# Fitting a Minibinder to a DUF29 Protein

How do you cover a greasy patch with charged residues woven through it? This largely helical site on a DUF29 domain-containing protein from an unclassified Endozoicomonas sets leucines and methionines beside arginines and glutamates. A binder must bury the former without stranding the latter away from water or a polar partner.

Target sequence: MENLYESDYHGWIARQRELLKNNRLNELDIPNLLEAMEQEMGNNHHTLESHLKILLLHLLKYQHQVEVINPVLPVPYNCREWFASIDRARDDIRSLLRRNPSLKRETGATLCEVYHSAKRMAIKEMNRYVQKHQQLDNNSYPPECPWIFEQVIEDDWLPCD

Starting 63-residue minibinder: RRKFRLKNGISEEELIEALDNFLDRLDYIYNGDDADEEDFEEFFNISYDAEDLFEATIEYADQ

This is the structural model for those sequences.
């Protein structure tokens, strides 16, 4: 049947509200109503996880680049693309928390939860272009997240300032 | 796609009120620029309360 939920979300909202107004309960799009509710509650926590993982990934790559790699390069990498990713992740997290204030109590725990995944990704991505003698392993980063949420979210904060 | 049904004992009035609150809030959030922290906290609670009226069935639809 027509899938207004996917093609015209505002129209789908208006239709469901019209059905309610006219007591046409058997015509409600219950499956998509429930999906929309679940997306609000579950999607937002997963979105926070994804944004924090991206943020930590680039902070970890930046830290290793400037502390370990850049000092031994003839021309240091300027990390411009990583700054863009960091800025976007911070903006996305702030927007998410403004829209979903109940997630604010989850930020510290979520940061700790995603750290190991972000560390693994940082090692993998850095190892794509460093020399063989510069290969990273689990000892290249602390076993637990070295930063708190208040640090990582702060504009212009970078490790190694 | 999962199958759902309304929990036993939920009246039509309760269903209408919960869905109307949810859809009103959903429309407000998607159309508004001025939503604040309290607005988003209320939306989470309304979403939770509306979803709580339903239960998943054990039987899943084949796709």
């Amino acid at each position: 049947m027509e899938n207004l939920y996917e093609s015209d979300y505002h129209g789908w909202i208006a239709r469901q509200r019209e059905l309610l107004k006219n007591n046409r309960l058997n015509e409600l799009d219950i499956p998509n109503l429930l999906e929309a509710m679940e997306q609000e509650m579950g999607n937002n926590h997963h979105t926070l996880e994804s944004h924090l993982k991206i943020l930590l990934l680039h902070l970890l790559k930046y830290q290793h680049q400037v502390e370990v790699i850049n000092p031994v390069l003839p021309v240091p990498y300027n990390c411009r693309e990583w700054f863009a990713s960091i800025d976007r992740a911070r903006d996305d997290i702030r927007s998410l928390l403004r829209r979903n204030p109940s997630l604010k109590r989850e930020t510290g725990a979520t940061l700790c939860e995603v750290y190991h995944s972000a560390k693994r990704m940082a090692i993998k991505e850095m190892n794509r272009y460093v020399q063989k003698h510069q290969q990273l392993d689990n000892n290249s980063y602390p076993p637990e997240c070295p930063w708190i949420f208040e640090q990582v979210i702060e504009d212009d904060w970078l490790p190694c300032d | 796609r999962r199958k759902f049904r309304l929990k036993n004992g939920i009246s039509e009035e309760e269903l209408i009120e919960a869905l109307d609150n949810f859809l009103d809030r959903l429309d407000y959030i998607y159309n508004g620029d001025d939503a604040d922290e309290e607005d988003f906290e209320e939306f989470f609670n309304i979403s939770y309360d509306a979803e709580d009226l339903f239960e998943a069935t054990i039987e899943y639809a084949d796709q």

All structures and binding outcomes here are computed, and none has been measured. Each variant is built on and compared with the baseline, the best design so far.

## R2H/F44H

The binder's loop residue Arg2 has no consistent partner, while Phe44, in helix 2, rests on target Met41. Predicted binding is essentially unchanged, so the baseline stays. In a shifted pose, His44 meets target Glu40 and hydrogen bonds to Asn44, perhaps an even trade of nonpolar for polar contact.

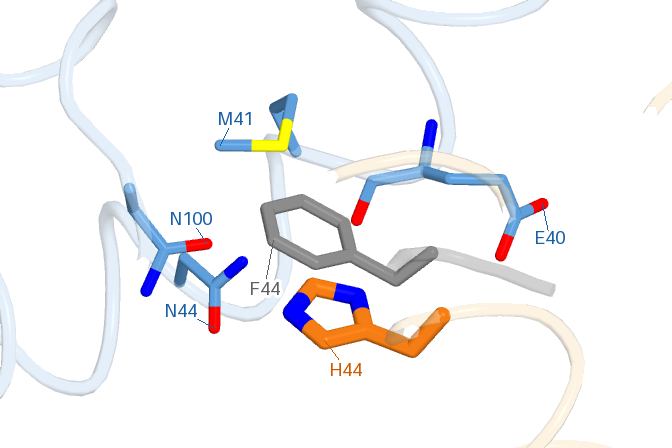
F44H near target Met41 and Asn44, with the old binder overlaid on the new pose (old side chain gray, new orange, target residues blue). In every panel, a dashed line is a polar contact in that particular model; the text follows the consensus of the predictions, so the two can differ.

## D20L/S47A

Asp20, in helix 1, grazes target Leu20, and Ser47, in helix 2, touches target Met41. The pair is predicted to strengthen binding and is kept. The new leucine lies against target Arg17 and Leu20, while Ala47 makes only light contact. Better nonpolar coverage may help, though either mutation could be responsible.

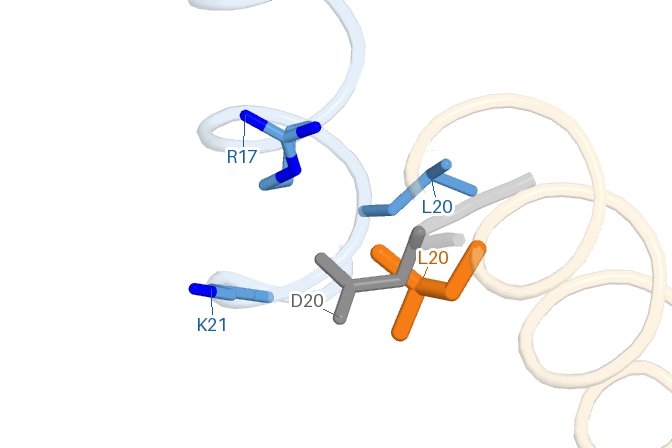
D20L beside target Arg17, Leu20 and Lys21.

## L20Y/F22Y/Y30F

Along helix 1, binder Leu20 contacts target Arg17 and Leu20, Phe22 covers target Ala36 and Met37, and Tyr30 meets target Tyr9. The modelled interaction gets much weaker, and the mutations are dropped. No reliable pose emerges, so crowding by the added tyrosines is only a guess.

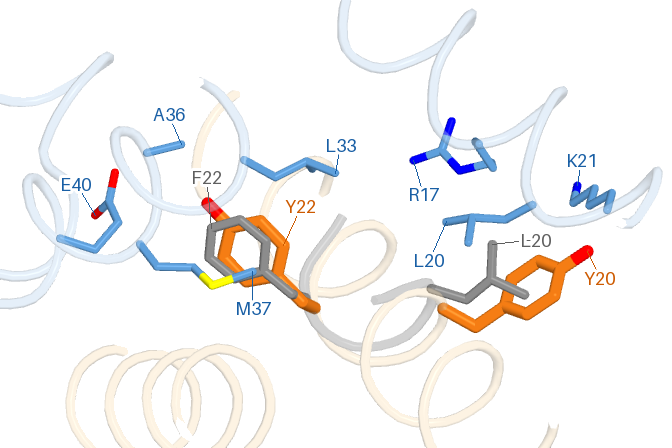
L20Y and F22Y overlaid on the earlier pose, near target Arg17, Leu20, Ala36 and Met37.

## D24P/I29W

Asp24 forms a salt bridge with target Arg17, while Ile29 makes no lasting contact. This variant is a poorer predicted binder and is discarded. Its placement is uncertain, but proline cannot form that bridge and may distort helix 1.

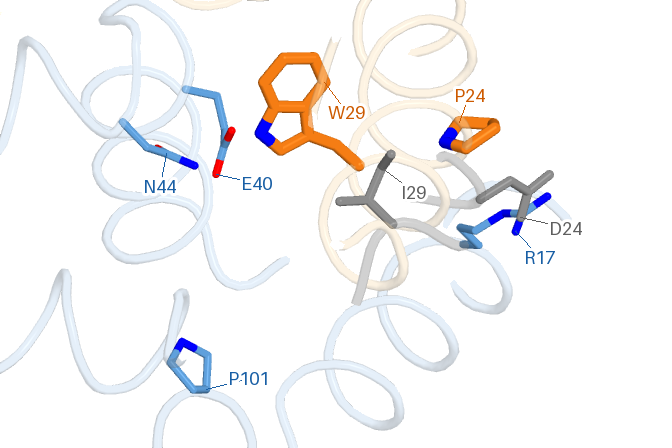
D24P and I29W with target Arg17, Glu40, Asn44 and Pro101.

## N31F/E51H

Asn31 has no regular partner. Glu51 touches target Met37, Glu38 and Met41, bringing negative charges together. The mutations are predicted to boost binding, and both join the baseline. The pose shifts, with Phe31 against target Tyr9, His10 and Ile13, and His51 hydrogen bonded to target Glu38. Aromatic packing and relief of repulsion could both contribute.

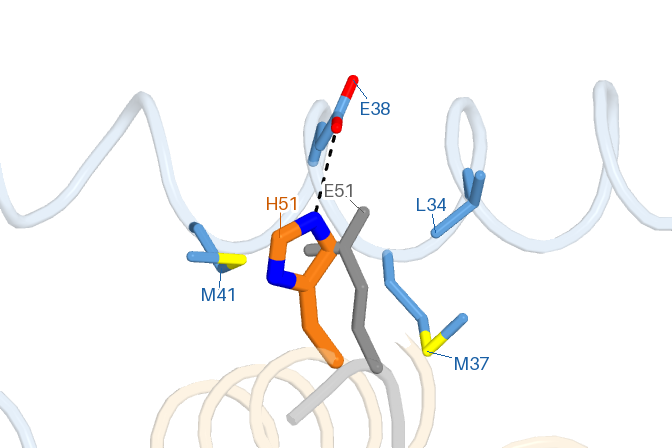
E51H near target Met37, Glu38 and Met41, with the old binder overlaid on the new pose.

## F22M/Y48W

Phe22 sits on target Ala36 and Met37. Tyr48 reaches target Met41, Ser102 and Arg105 and hydrogen bonds to Glu106. Predicted binding is far weaker, so the baseline holds. There is no dependable pose to inspect, though losing Phe22's flat ring or enlarging position 48 might spoil the fit.

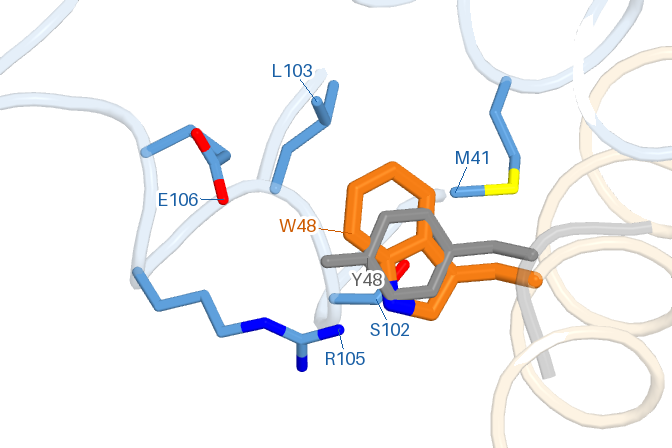
Y48W with target Met41, Ser102, Arg105 and Glu106.

## F31A/E41W/A50E

Phe31 covers target Tyr9, His10 and Ile13, Glu41 forms a salt bridge with target Arg99, and Ala50 brushes target Met37. This set is predicted to diminish binding sharply and is rejected. The model cannot place it confidently. Plausibly, it suffers from losing a ring and an ion pair while putting charge beside a methionine.

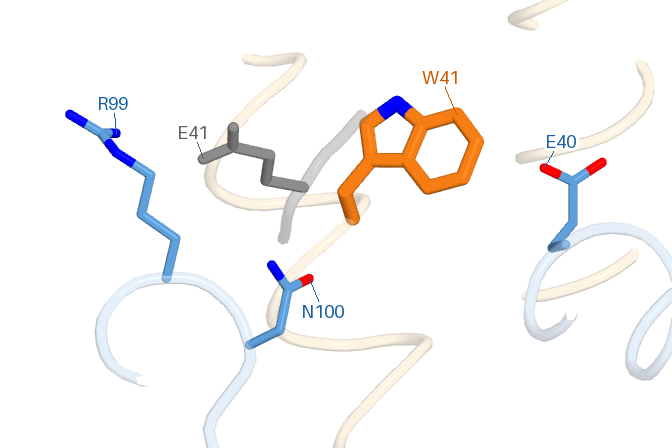
E41W overlaid on the earlier pose, near target Glu40, Arg99 and Asn100.

## I16M/L26Y/Y48H

Ile16 touches target Leu20 and Leu25, Leu26 meets target Tyr9 and Ile13, and Tyr48 spans target Met41 and the Glu106 region. The result is a much poorer predicted binder and is set aside. The replacements keep most of their partners, so local contacts explain little. Losses elsewhere, including Glu41's salt bridge to target Arg99, may matter.

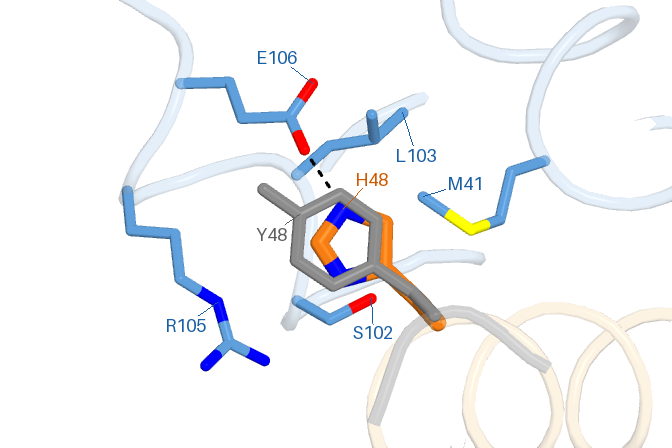
Y48H among target Met41, Ser102, Arg105 and Glu106.

## I16S/F44L/F54W

Ile16 leans on target Leu20 and Leu25, and Phe44 on target Met41, Asn44, Asn100 and Leu103. Phe54 covers target Ile30, Leu33, Leu34 and Met37. The modelled interaction gets far weaker, and nothing is kept. Ser16 and Leu44 only skim the surface, while Trp54 retains just target Ile30 and Leu34, suggesting a cumulative loss of packing.

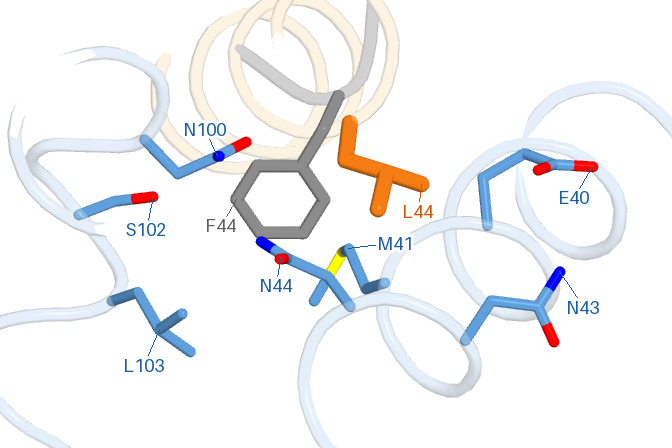
F44L near target Glu40, Met41, Asn44 and Asn100.

## F40Y/F44E/F54L

Phe40 has no stable contact, Phe44 lies against the target around Met41 and Asn44, and Phe54 covers the target patch from Ile30 to Met37. Predicted binding is stronger, making this the baseline. Tyr40 stays unengaged, Glu44 grazes target Glu40, and Leu54 holds target Ile30 and Leu34. These sparser contacts do not explain the gain, although Ala50 now settles on target Met37 and His51 on target Leu34.

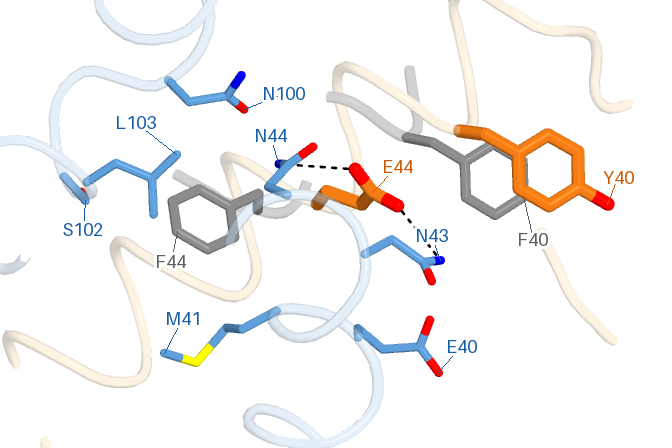
F44E and F40Y with target Glu40, Met41 and Asn44.

## F4L/L20Q

The loop residue Phe4 touches target Leu25 and Ile30, and binder Leu20 meets target Arg17, Leu20 and Lys21. Predicted binding stays about level, and the baseline is retained. Leu4 keeps target Leu25, and Gln20 keeps target Leu20. A new salt bridge from Asp27 to target Arg17 may offset the lost packing, so leucine at position 20 seems dispensable.

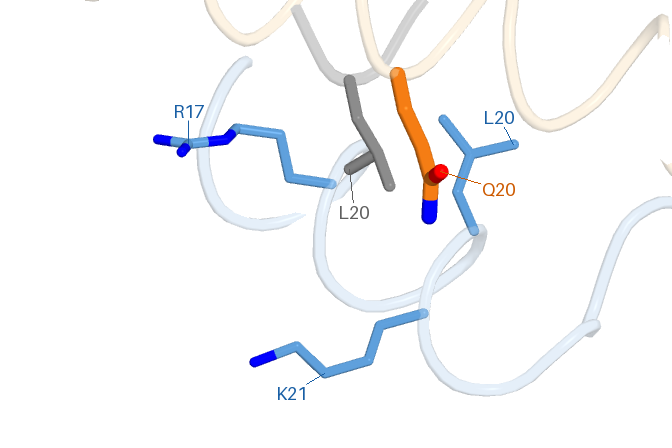
L20Q beside target Arg17, Leu20 and Lys21.

## F31M/N45S/L54E

Phe31 rests on target Tyr9, His10 and Ile13, Asn45 has no persistent partner, and Leu54 contacts target Ile30 and Leu34. The combination is predicted to weaken binding and is dropped. As the pose shifts, Met31 disengages and Glu54 lands by target Met37 and Glu38. Lost packing and repulsion between the glutamates are likely costs.

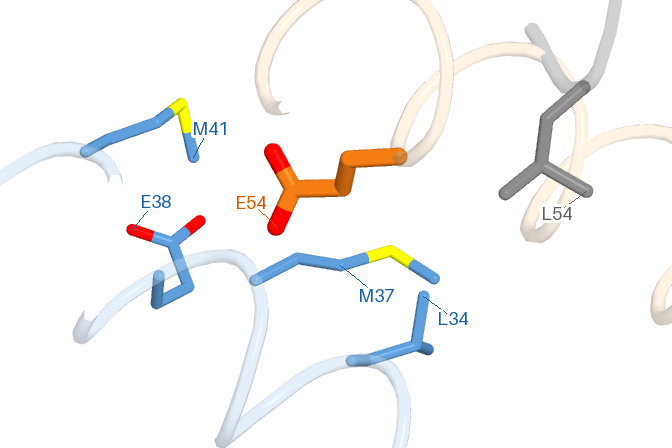
L54E near target Met37 and Glu38, with the old binder overlaid on the new pose.

## F31P/D49S/L54E

Phe31 and Leu54 start on those same target patches, while Asp49 has no consistent contact. Predicted binding is much weaker, leaving the baseline in place. The binder moves, and Ser49 hydrogen bonds to target Ser102, but Pro31 loses contact and Glu54 again nears target Glu38. Proline may add backbone strain to the packing and charge penalties.

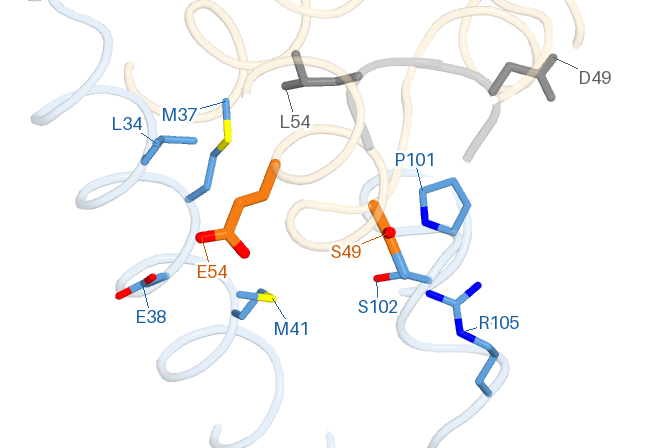
L54E and D49S with target Leu34, Glu38 and Ser102, with the old binder overlaid on the new pose.

## E12K/N45E/T57Y

Glu12 touches target Leu25, whereas Asn45 and Thr57 lack steady partners. The modelled interaction gets stronger, and all three mutations carry forward. Lys12 keeps target Leu25, Tyr57 brushes it, and Glu45 grazes target Arg99 and Asn100. Ala47 also gains contact with target Met37. Better charge matching may help, but such light contacts leave the cause unclear.

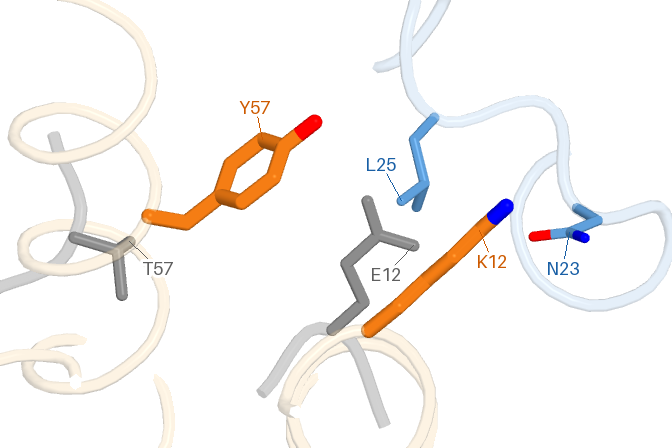
E12K and T57Y near target Asn23 and Leu25.

## F43L/I46A/Y48I

On helix 2, Phe43 meets target Glu40, Ile46 has no regular partner, and Tyr48 now rests only on target Met41. This variant is a better predicted binder and becomes the baseline. Leu43 and Ile48 keep those partners, and Ala46 stays free. Smaller side chains may let helix 1 seat more closely, since Leu19 gains target Met37 and Phe22 gains target Glu40.

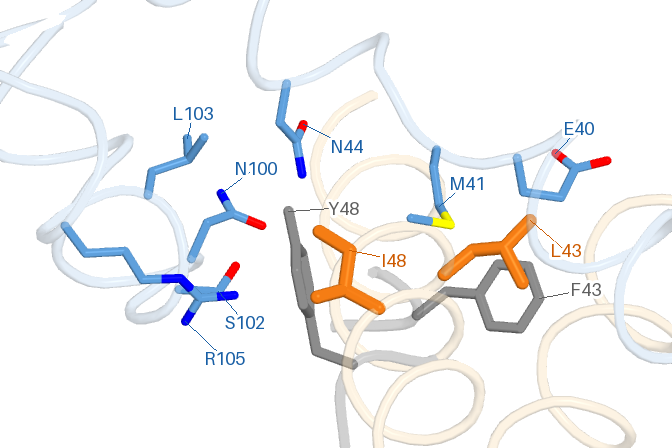
Y48I and F43L beside target Glu40 and Met41.

## F22L/D27N/L43Y

Phe22 covers target Ala36, Met37 and Glu40, Asp27 hydrogen bonds to target His10, and Leu43 touches target Glu40. The mutations are predicted to weaken binding greatly and are discarded. In a shifted pose, Leu22 keeps only target Met37, Asn27 loses the hydrogen bond, and Tyr43 bonds to the backbone of target Ala36. That new bond probably cannot repay a looser helix 1.

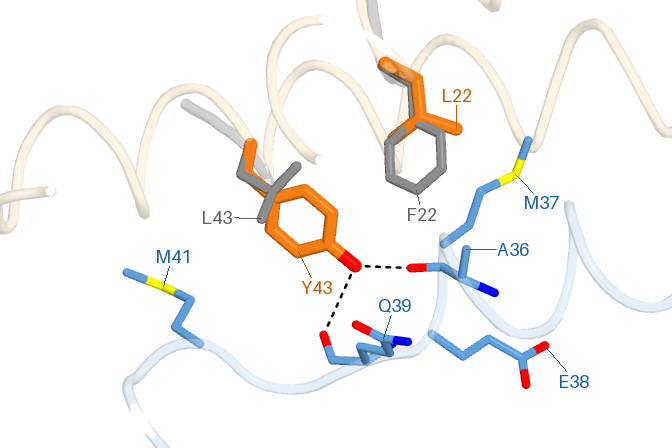
L43Y and F22L near target Ala36, Met37 and Met41, with the old binder overlaid on the new pose.

## I16L/L43V/L54I

Ile16 contacts target Leu20 and Leu25, Leu43 meets target Glu40, and Leu54 reaches target Ile30, Leu34 and Met37. Predicted binding is weaker, so the baseline stands. Leu16 loses target Leu20, Val43 scarcely reaches target Glu40, and Ile54 loses target Met37. All remain nonpolar, suggesting that reach and branching matter too.

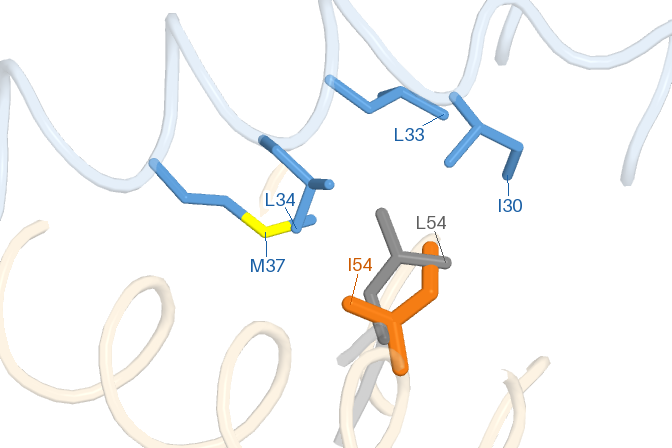
L54I among target Ile30, Leu33, Leu34 and Met37.

## What this target wants

The best design is the F43L/I46A/Y48I variant, which also carries D20L/S47A, N31F/E51H, F40Y/F44E/F54L and E12K/N45E/T57Y. It is a far better predicted binder than the start, with a confidently modelled interface.

Final sequence: RRKFRLKNGISKEELIEALLNFLDRLDYIYFGDDADEEDYEELEEAAIDAHDLLEAYIEYADQ

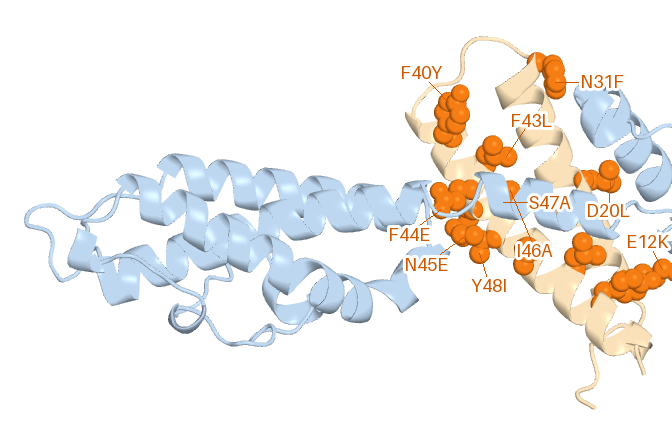
The final complex, with the target pale blue, the binder pale orange and side chains changed from the start as orange spheres.

Because mutations arrive in groups, preferences at single positions are inferences. The predictions favor a nonpolar face on helix 1. Binder Ile16, Leu19, Leu23 and Leu26 cover a target surface that includes Ile13, Leu20 and Leu25. Phenylalanine suits position 22, over target Ala36 and Met37, and position 31, against target Tyr9, His10 and Ile13. On helix 2, aliphatic Leu43, Ala47, Ile48 and Leu54 fit the target stretch from Ile30 to Met41.

Around that core, the predictions favor matched polar groups. Asp24 pairs with target Arg17 and Glu41 with target Arg99. Asp27, Tyr30 and His51 hydrogen bond to target His10, Glu40 and Glu38, respectively. In the final model, Glu44 also accepts hydrogen bonds from the target backbone at Gly42 through Asn44.

The predictions argue against acids at binder positions 51 and 54 near target Glu38, prolines in helix 1, and removing the rings at 22 or 31. Even conservative swaps deserve care, since the favored side chains appear to match this surface in shape as well as chemistry.